# Fitting a minibinder to the ribonuclease P protein

How can a small protein grip a surface that mixes positive charge with exposed nonpolar groups? This site on the ribonuclease P protein component of a Bacillota bacterium sets arginines and lysines around strands bearing aromatic and aliphatic side chains. A partner must accommodate both without burying polar groups unpaired.

Target sequence: MRKEERLTKRADFSAVYQNGKSLADRYLVLYYFPRPIEGVKVGISVSRKVAGSVGRNRLKRLVREAWRAQSHRVISGYHLIVIVRVAGRNATYAQIVRSLEKLTKKAGLFCNESIIS

The starting binder has 68 residues, with two helices joined by a loop: DEDPLDYDEIPEIASAIIAEVVKVLLKKLEKEEEEEETEEEDEEFIQQIVDMEEEIWEKVEKMMKERQ

Predicted starting complex, target first:
């Protein structure tokens, strides 16, 4: 992910937690909060309960790649936080892609997709 | 369209409750510096919140399974 697409500041994380909405499944938690920006900023976090430093960095890389695969379909103007849960410790790339896509769809963040289906 | 992992879906109310709990904990843990300190301090703060959230998720899921 490009540097401009990353959500890294404490204040931005706090704002998403305090003002945004959340959805979760077995592997991931998705927080989302509309912002007056172009594009989307995404913060990706992995609890230390999930893995050590190397494992967390690998999981973050999987999520970044999964995000990149769908980002062209995502509406503009959001701050997002994606968190990998303990059950996602051994998730494959395909499982992460499916989970992230499902949560993004449920949140209504895809262009041209129904949020009621 | 539904994944065969329907058990893996989290009820919206459970997710909402956890988000509210995390929000309260975040307010208690905000020891605001006058301004941004360092990227390292921000990373550790965020990491602490994420660690606490996962602990809450684990407790809630355990309670949900015990009610089955």
């Amino acid at each position: 992910m490009r540097k401009e697409e990353r959500l890294t500041k404490r204040a931005d994380f706090s704002a998403v937690y305090q003002n945004g909405k959340s959805l979760a499944d077995r592997y991931l938690v998705l927080y989302y909060f509309p912002r007056p920006i172009e594009g989307v900023k995404v913060g990706i976090s992995v609890s230390r309960k999930v893995a050590g430093s190397v494992g967390r960095n690998r999981l973050k890389r999987l999520v970044r790649e999964a995000w990149r695969a769908q980002s062209h379909r995502v509406i503009s103007g959001y701050h997002l936080i994606v968190i990998v849960r303990v059950a996602g410790r051994n998730a494959t790339y395909a499982q992460i892609v499916r989970s992230l896509e499902k949560l993004t769809k449920k949140a209504g963040l895809f262009c041209n997709e129904s949020i009621i289906s | 369209d539904e994944d065969p992992l329907d058990y893996d879906e989290i009820p919206e109310i459970a997710s909402a409750i956890i988000a509210e709990v995390v929000k309260v904990l975040l307010k208690k843990l905000e020891k605001e510096e006058e301004e941004e300190e360092t990227e390292e301090e921000d990373e550790e703060f965020i990491q602490q919140i994420v660690d606490m959230e996962e602990e809450i998720w684990e407790k809630v899921e355990k309670m949900m399974k015990e009610r089955q």

Every structure and binding effect described here is a computed prediction, not a measurement. Mutations are always in the binder, and each design is compared with the working design, the best one so far.

## Along the two helices

Binder Q47, in helix 2, hydrogen-bonds to the backbone of target V46 and rests against target R48. What does Q47W do?

Result: Predicted affinity is much lower, and the mutation is dropped. The complex cannot be modelled reliably, so contacts offer no explanation. A bulky aromatic ring may suit this polar spot poorly.

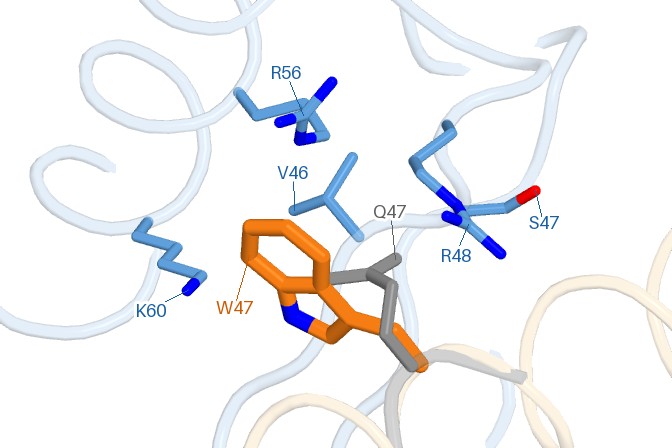
Q47W near target V46, S47 and R48, with the old side chain gray, the new one orange and target residues blue. Here and below, any dashes link polar atoms that lie close in one sampled model; only those that persist from model to model count as bonds in the text.

Binder K23, in helix 1, touches target Q18 and bonds to its backbone, while F45, in helix 2, lies against target R10. How does K23D with F45Y fare?

Result: The pair underperforms badly in silico and is discarded, with no dependable binding pose. Either the shorter, oppositely charged aspartate or the added hydroxyl could be responsible.

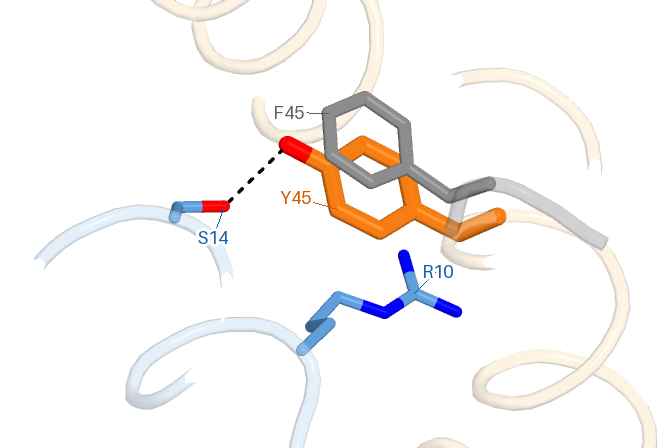
F45Y beside target R10 and S14.

Binder E53, in helix 2, hydrogen-bonds to target Y17 and Y31. What if E53K accompanies F45Y, the mutation beside target R10?

Result: Predicted binding is reduced, and the starting design stays. The pose is again uncertain. Lysine cannot accept hydrogen bonds as glutamate does, but its effect is inseparable from that of F45Y.

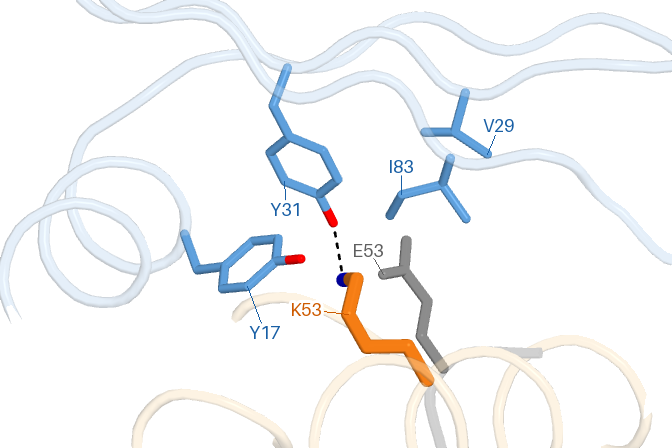
E53K among target Y17, V29, Y31 and I83.

Binder S15 hydrogen-bonds to target S22, and E54 touches target S47, K49, R85 and V86. In the binder's loops, E33 grazes target R10 and D3 has no steady partner. What comes of D3K, S15N, E33M and E54T?

Result: Predicted binding is essentially unchanged, and none is kept. Binder N15 still bonds to target S22, M33's backbone bonds to target R10, and K3 stays free. The shorter T54 retains only target S47, so its lost contacts may be dispensable or offset.

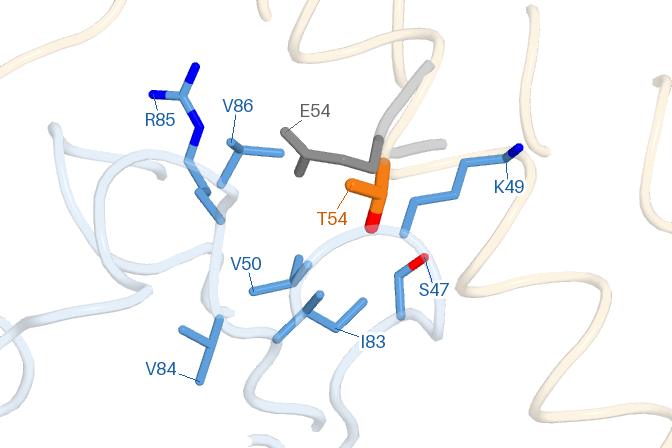
E54T near target S47, K49, R85 and V86.

Binder L26 rests against target S14 and Y17, Q47 meets target V46 and R48, and D3 and K31 lack steady partners. What is the effect of D3W, L26M, K31E and Q47N?

Result: Predicted affinity stays about level, and the working design stands. Binder M26 keeps leucine's partners, while W3 and E31 remain unengaged. N47 still touches target R48 but loses the backbone bond to V46, suggesting that bond is not essential.

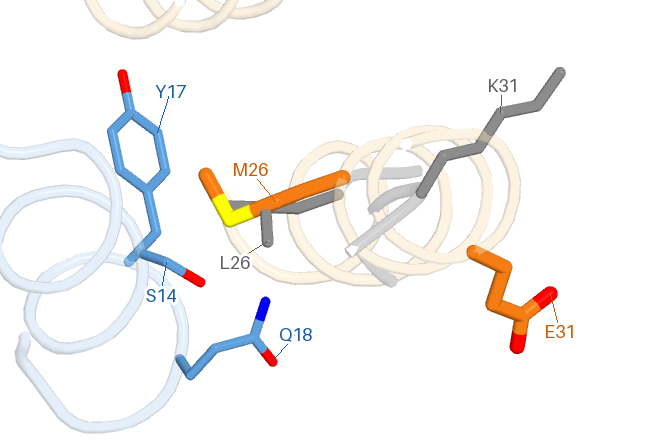
L26M and K31E, with target S14, Y17 and Q18.

## The connecting loop and the target's strands

Binder E34 sits in the connecting loop without steady target contact. What happens with E34G?

Result: Predicted affinity is higher, and this becomes the working design. Glycine makes no steady contact either, and binder I10 and L26 lose some of theirs, so contacts do not explain the gain. Glycine's backbone freedom may help the loop turn.

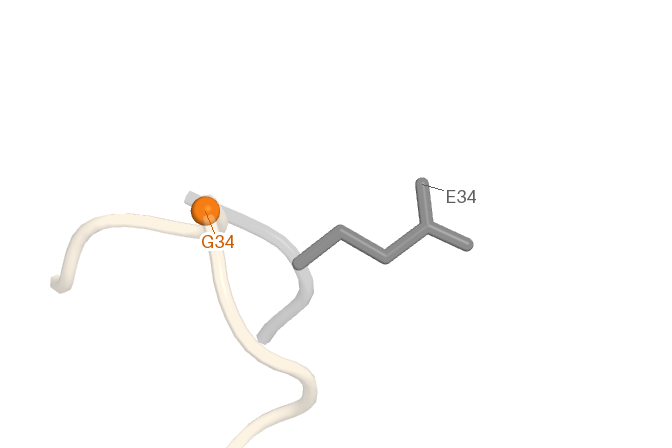
E34G, with the old binder overlaid on the new pose and no target residue near enough to draw.

Binder S15, in helix 1, hydrogen-bonds to target S22. What does S15N do alone?

Result: Predicted binding is much the same, so serine stays. Asparagine preserves the bond, and elsewhere the salt bridge to target K49 passes from binder E58 to E55. Either small polar side chain appears adequate.

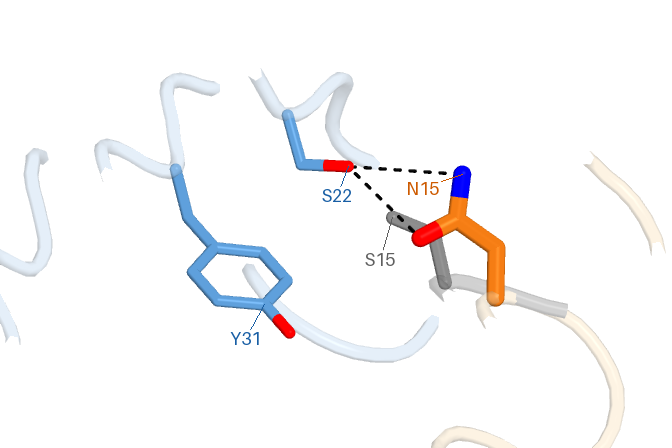
S15N beside target S22 and Y31.

In helix 1, binder D8 pairs with target K106, and P11 meets target S22 and L23. In helix 2, Q47 meets target V46 and R48, and W57 covers target A24 and V29. How do D8E, P11I, Q47E and W57F perform together?

Result: The design outperforms by a wide margin in silico, and all four mutations carry forward. Binder I11 spreads over target S22, L23, A24 and V29, and F57 touches target A24, V29 and R85. E8 keeps the K106 salt bridge, and E47 forms one with target R48. Fuller nonpolar coverage and complementary charge plausibly help, though no mutation can be credited individually.

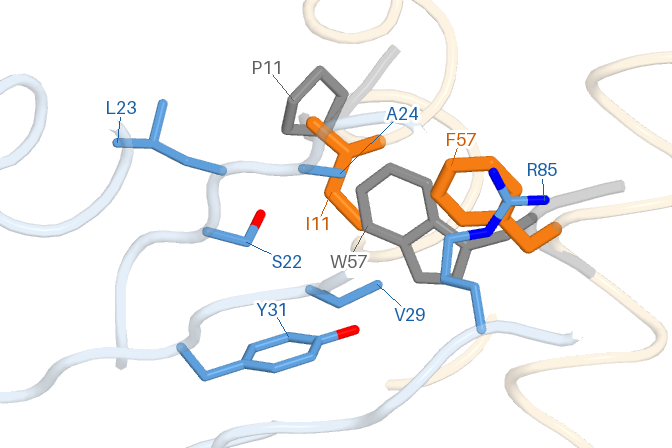
P11I and W57F near target S22, L23, A24, V29 and R85.

## Around target R10 and the flanking contacts

Binder D42, in helix 2, touches target K9 and holds target R10 by a salt bridge and a bond to its backbone. How does D42E compare?

Result: Predicted binding is reduced, so aspartate is retained. Glutamate touches both residues but loses both polar links, and binder E41's backbone bond to R10 also goes. The charge is identical, so the extra methylene probably misplaces the carboxylate.

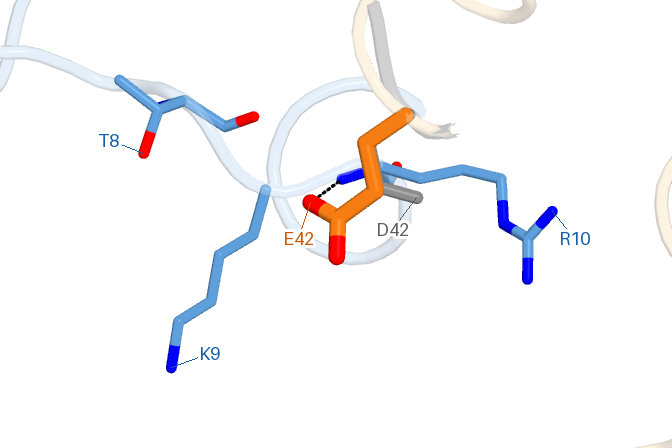
D42E beside target T8, K9 and R10.

Binder L26 touches target S14, and E54 reaches target S47, K49, R85 and V86. What follows from L26A with E54T?

Result: Predicted affinity hardly moves, and neither is adopted. Binder A26 only brushes the target, and T54 again keeps just target S47. Binder K23 and K27 gain contact with target Q18, which may compensate. Neither large side chain seems indispensable.

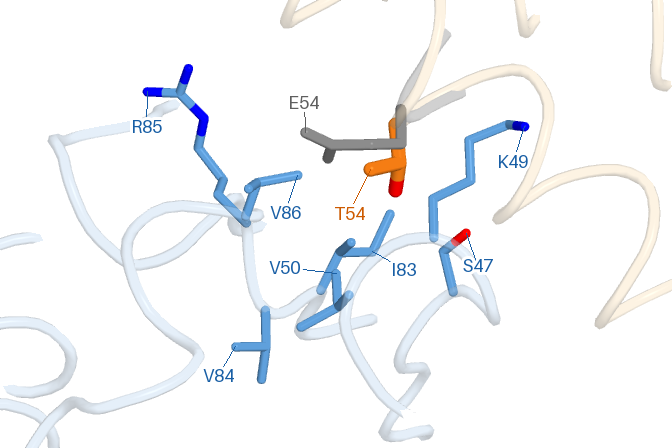
E54T with target S47, K49, R85 and V86.

Binder E37 and F45 lie against target R10, E41's backbone bonds to it, and E55 skims target K49. What about E37R, E41I, F45Y and E55Q?

Result: Predicted affinity is far lower, and the set is rejected. Binder R37 loses steady contact, while I41 engages target T8, R10 and F13. Y45 and Q55 keep their predecessors' contacts, but binder I11 loses target V29. Removing three acids and adding an arginine may be costly against so basic a surface.

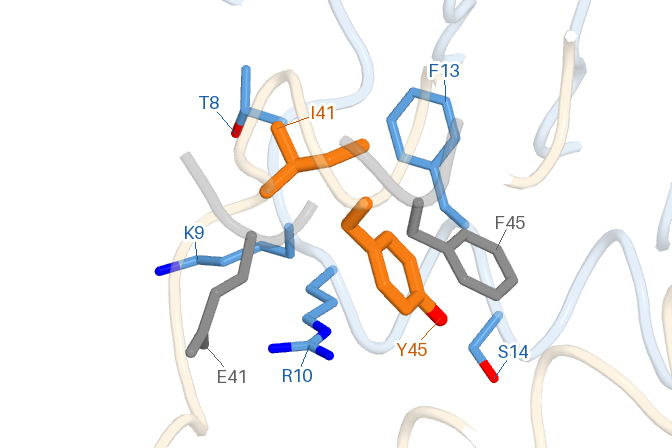
E41I and F45Y near target T8, R10 and F13, with the old binder overlaid on the new pose.

Binder I11 covers target S22, L23, A24 and V29, and E55, in helix 2, lightly touches target K49. How does I11L with E55P fare?

Result: It underperforms in silico and is set aside. Binder L11 misses target V29. P55 contacts target K49, but neighboring E54 loses its bond to the backbone of target V86. Proline may distort the helix, leucine may fit less well, or both.

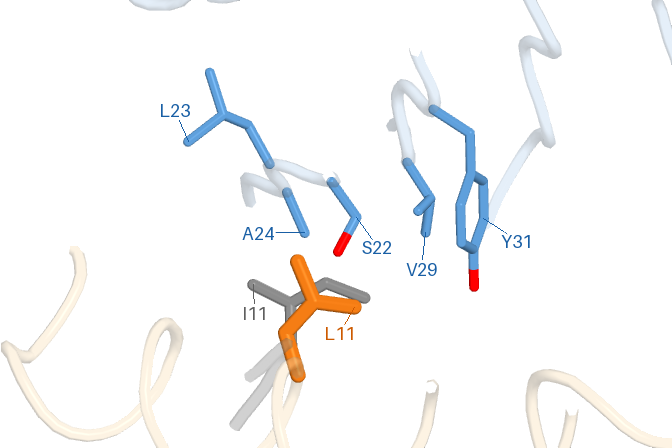
I11L near target S22, L23, A24 and V29.

Binder Y7 lies across target A24, D25 and R26, and L26 touches target S14. E37 and D42 both engage target R10. What do Y7H, L26I, E37R and D42Q produce?

Result: Predicted binding is sharply reduced, and none is kept. Binder I26 adds contact with target Y17, but H7 disengages and Q42 only grazes its neighbors. R37 brings positive charge close to target R10. Repulsion and the lost salt bridge are likely contributors.

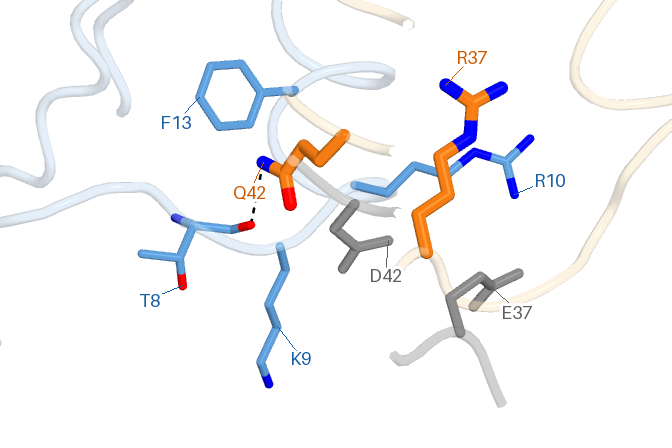
D42Q and E37R near target T8, K9, R10 and F13.

## The target's tyrosines and their surroundings

In helix 2, binder I49 touches target Y17, while E53 hydrogen-bonds to target Y31 and touches I83. What is the outcome of I49V with E53H?

Result: Predicted binding is improved, and the pair enters the working design. Binder V49 keeps target Y17. H53 preserves E53's contacts and adds target V29, while binder V50 gains target V46 and I83. A ring may suit this largely nonpolar patch better than a carboxylate, though the smaller valine could also contribute.

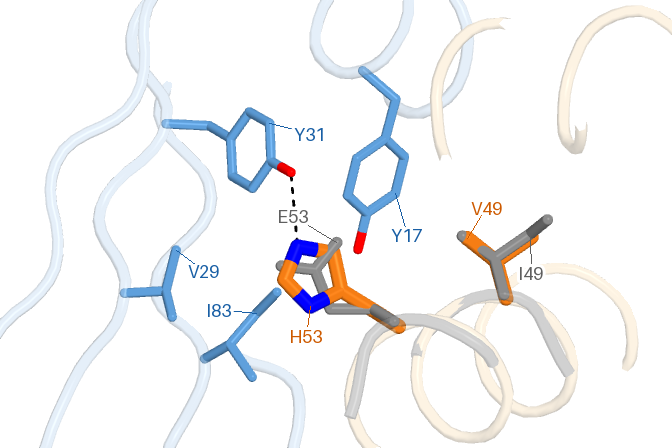
E53H and I49V among target Y17, V29, Y31 and I83.

Binder H53 sits against target V29, Y31 and I83 and hydrogen-bonds to Y31. What does H53F change?

Result: Predicted affinity is about equal, and histidine stays. Phenylalanine touches the same residues without the hydrogen bond, and binder E54 gains a salt bridge to target R85. The ring's fit may matter more than its polarity.

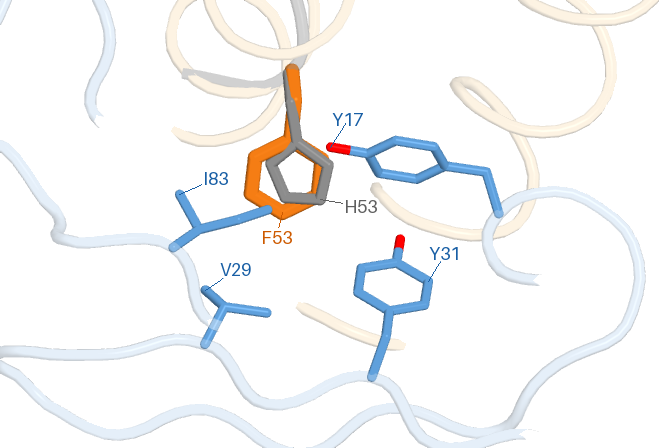
H53F among target Y17, V29, Y31 and I83.

Binder E41, in helix 2, bonds to target R10 through its own backbone. What does the charge reversal E41K do?

Result: Predicted binding is effectively unchanged, and glutamate remains. The bond survives, presumably because it needs no particular side chain, although binder E37 loses contact with R10. Evidently not every acid near this arginine matters.

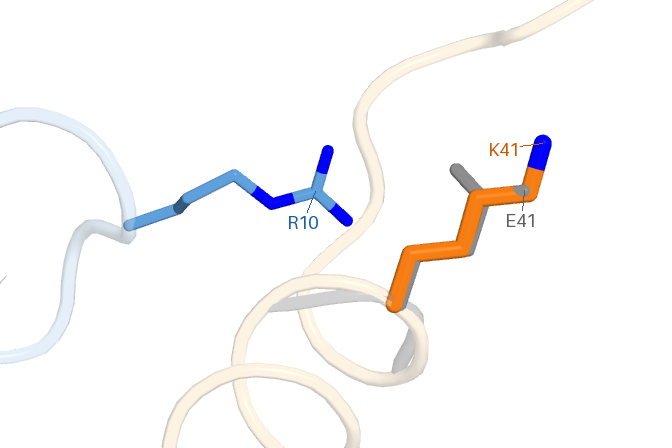
E41K beside target R10.

Binder E37 touches target R10, and E47 touches target R48. H53 meets target V29, Y31 and I83, and F57 meets target A24, V29 and R85. How do E37L, E47F, H53Y and F57M perform?

Result: The design underperforms heavily in silico and is dropped. Binder L37 keeps target R10, and F47 touches target R48 and R56. Y53 loses target I83 and the Y31 bond, while M57 merely brushes target R85. Uncovering the nonpolar strand surface may hurt, as may another aromatic at binder position 47.

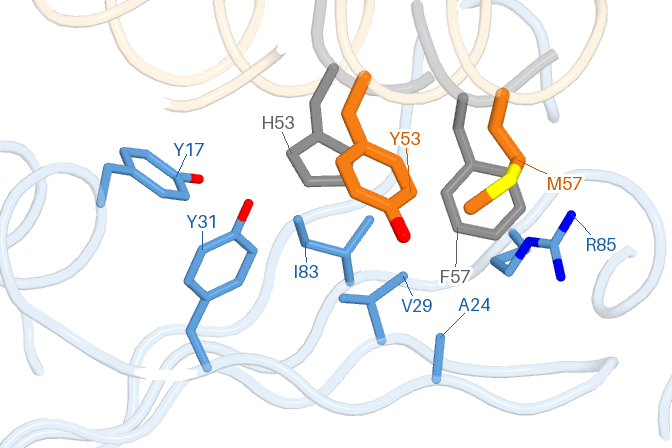
H53Y and F57M near target A24, V29, Y31, I83 and R85.

Binder I11 spans target S22 to A24 and V29, and A19 skims target Y17 and Q18. V22 touches target S14, Y17 and Q18, and H53 meets target V29, Y31 and I83. What comes of I11F, A19S, V22L and H53W?

Result: Predicted affinity falls steeply, and the working design holds. Binder F11 loses target L23, L22 loses target S14, and S19 stays marginal. W53 still bonds to target Y31, but binder Y7 loses target A24, D25 and R26. The added bulk may displace helix 1.

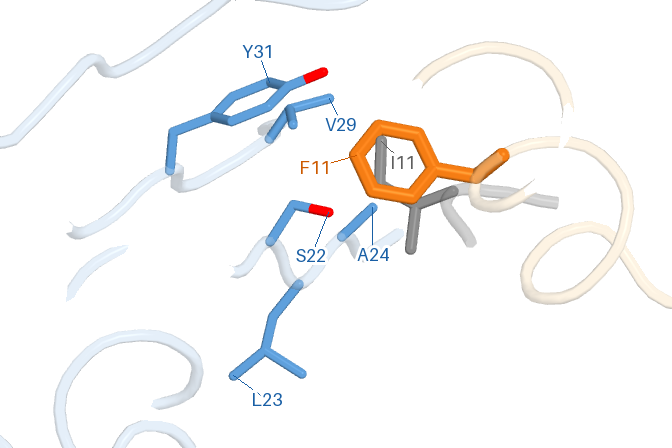
I11F near target S22, L23, A24 and V29.

Binder V22, in helix 1, nestles against target S14, Y17 and Q18. What does V22I do alone?

Result: Predicted binding is greatly reduced, and valine is kept. Isoleucine retains only target Y17. Further along the helix, binder Y7 loses target A24 and D25, and I11 loses target S22, despite some new contacts elsewhere. One extra carbon may be enough to shift the helix, consistent with the V22L design.

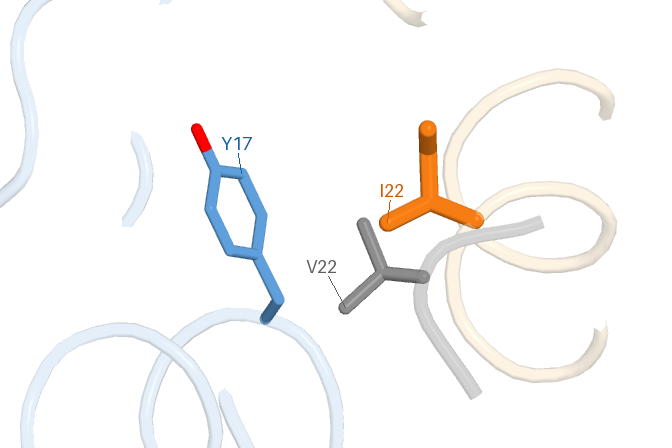
V22I beside target Y17, with the old binder overlaid on the new pose.

## What this target wants from a binder

The best design overall carries D8E, P11I, E34G, Q47E, I49V, E53H and W57F. Its predicted affinity is much higher than the starting design's, and its interface is modelled with confidence.

Final sequence: DEDPLDYEEIIEIASAIIAEVVKVLLKKLEKEEGEEETEEEDEEFIEQVVDMHEEIFEKVEKMMKERQ

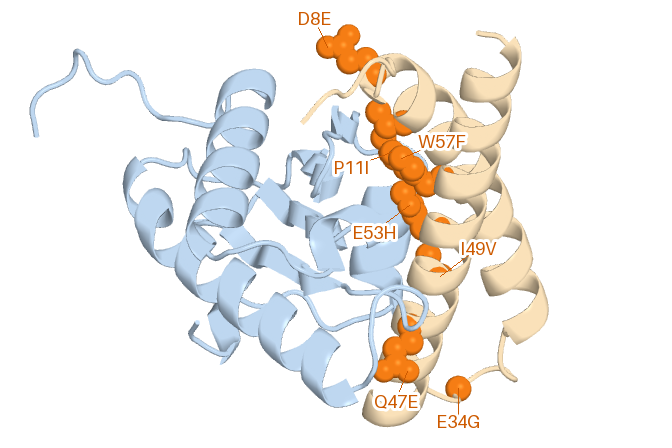
The whole final complex, with the target pale blue, the binder pale orange and side chains that differ from the start as orange spheres.

The predictions favor closely fitted side chains over the target's strands: isoleucine at binder position 11, phenylalanine at 57, and histidine or phenylalanine at 53, all converging on target V29. Binder Y7 and V50 extend this coverage. Support for I11 and F57 comes only from combined mutations.

Around that patch, the predictions favor well-placed acids. Aspartate at binder position 42, facing target R10, is the clearest case. In the final model, binder D51 and E47 meet target R48, E8 pairs with target K106, and E61 with target R85. Valine is preferred at binder position 22, and glycine at loop position 34. Binder positions 15, 26, 41 and 54 tolerate some change.

The computed results argue against lengthening binder D42 or V22 and against tryptophan at 47. More tentatively, because they appear only in combinations, they also disfavor arginine at 37, tyrosine at 45, proline at 55, and lysine, tyrosine or tryptophan at 53.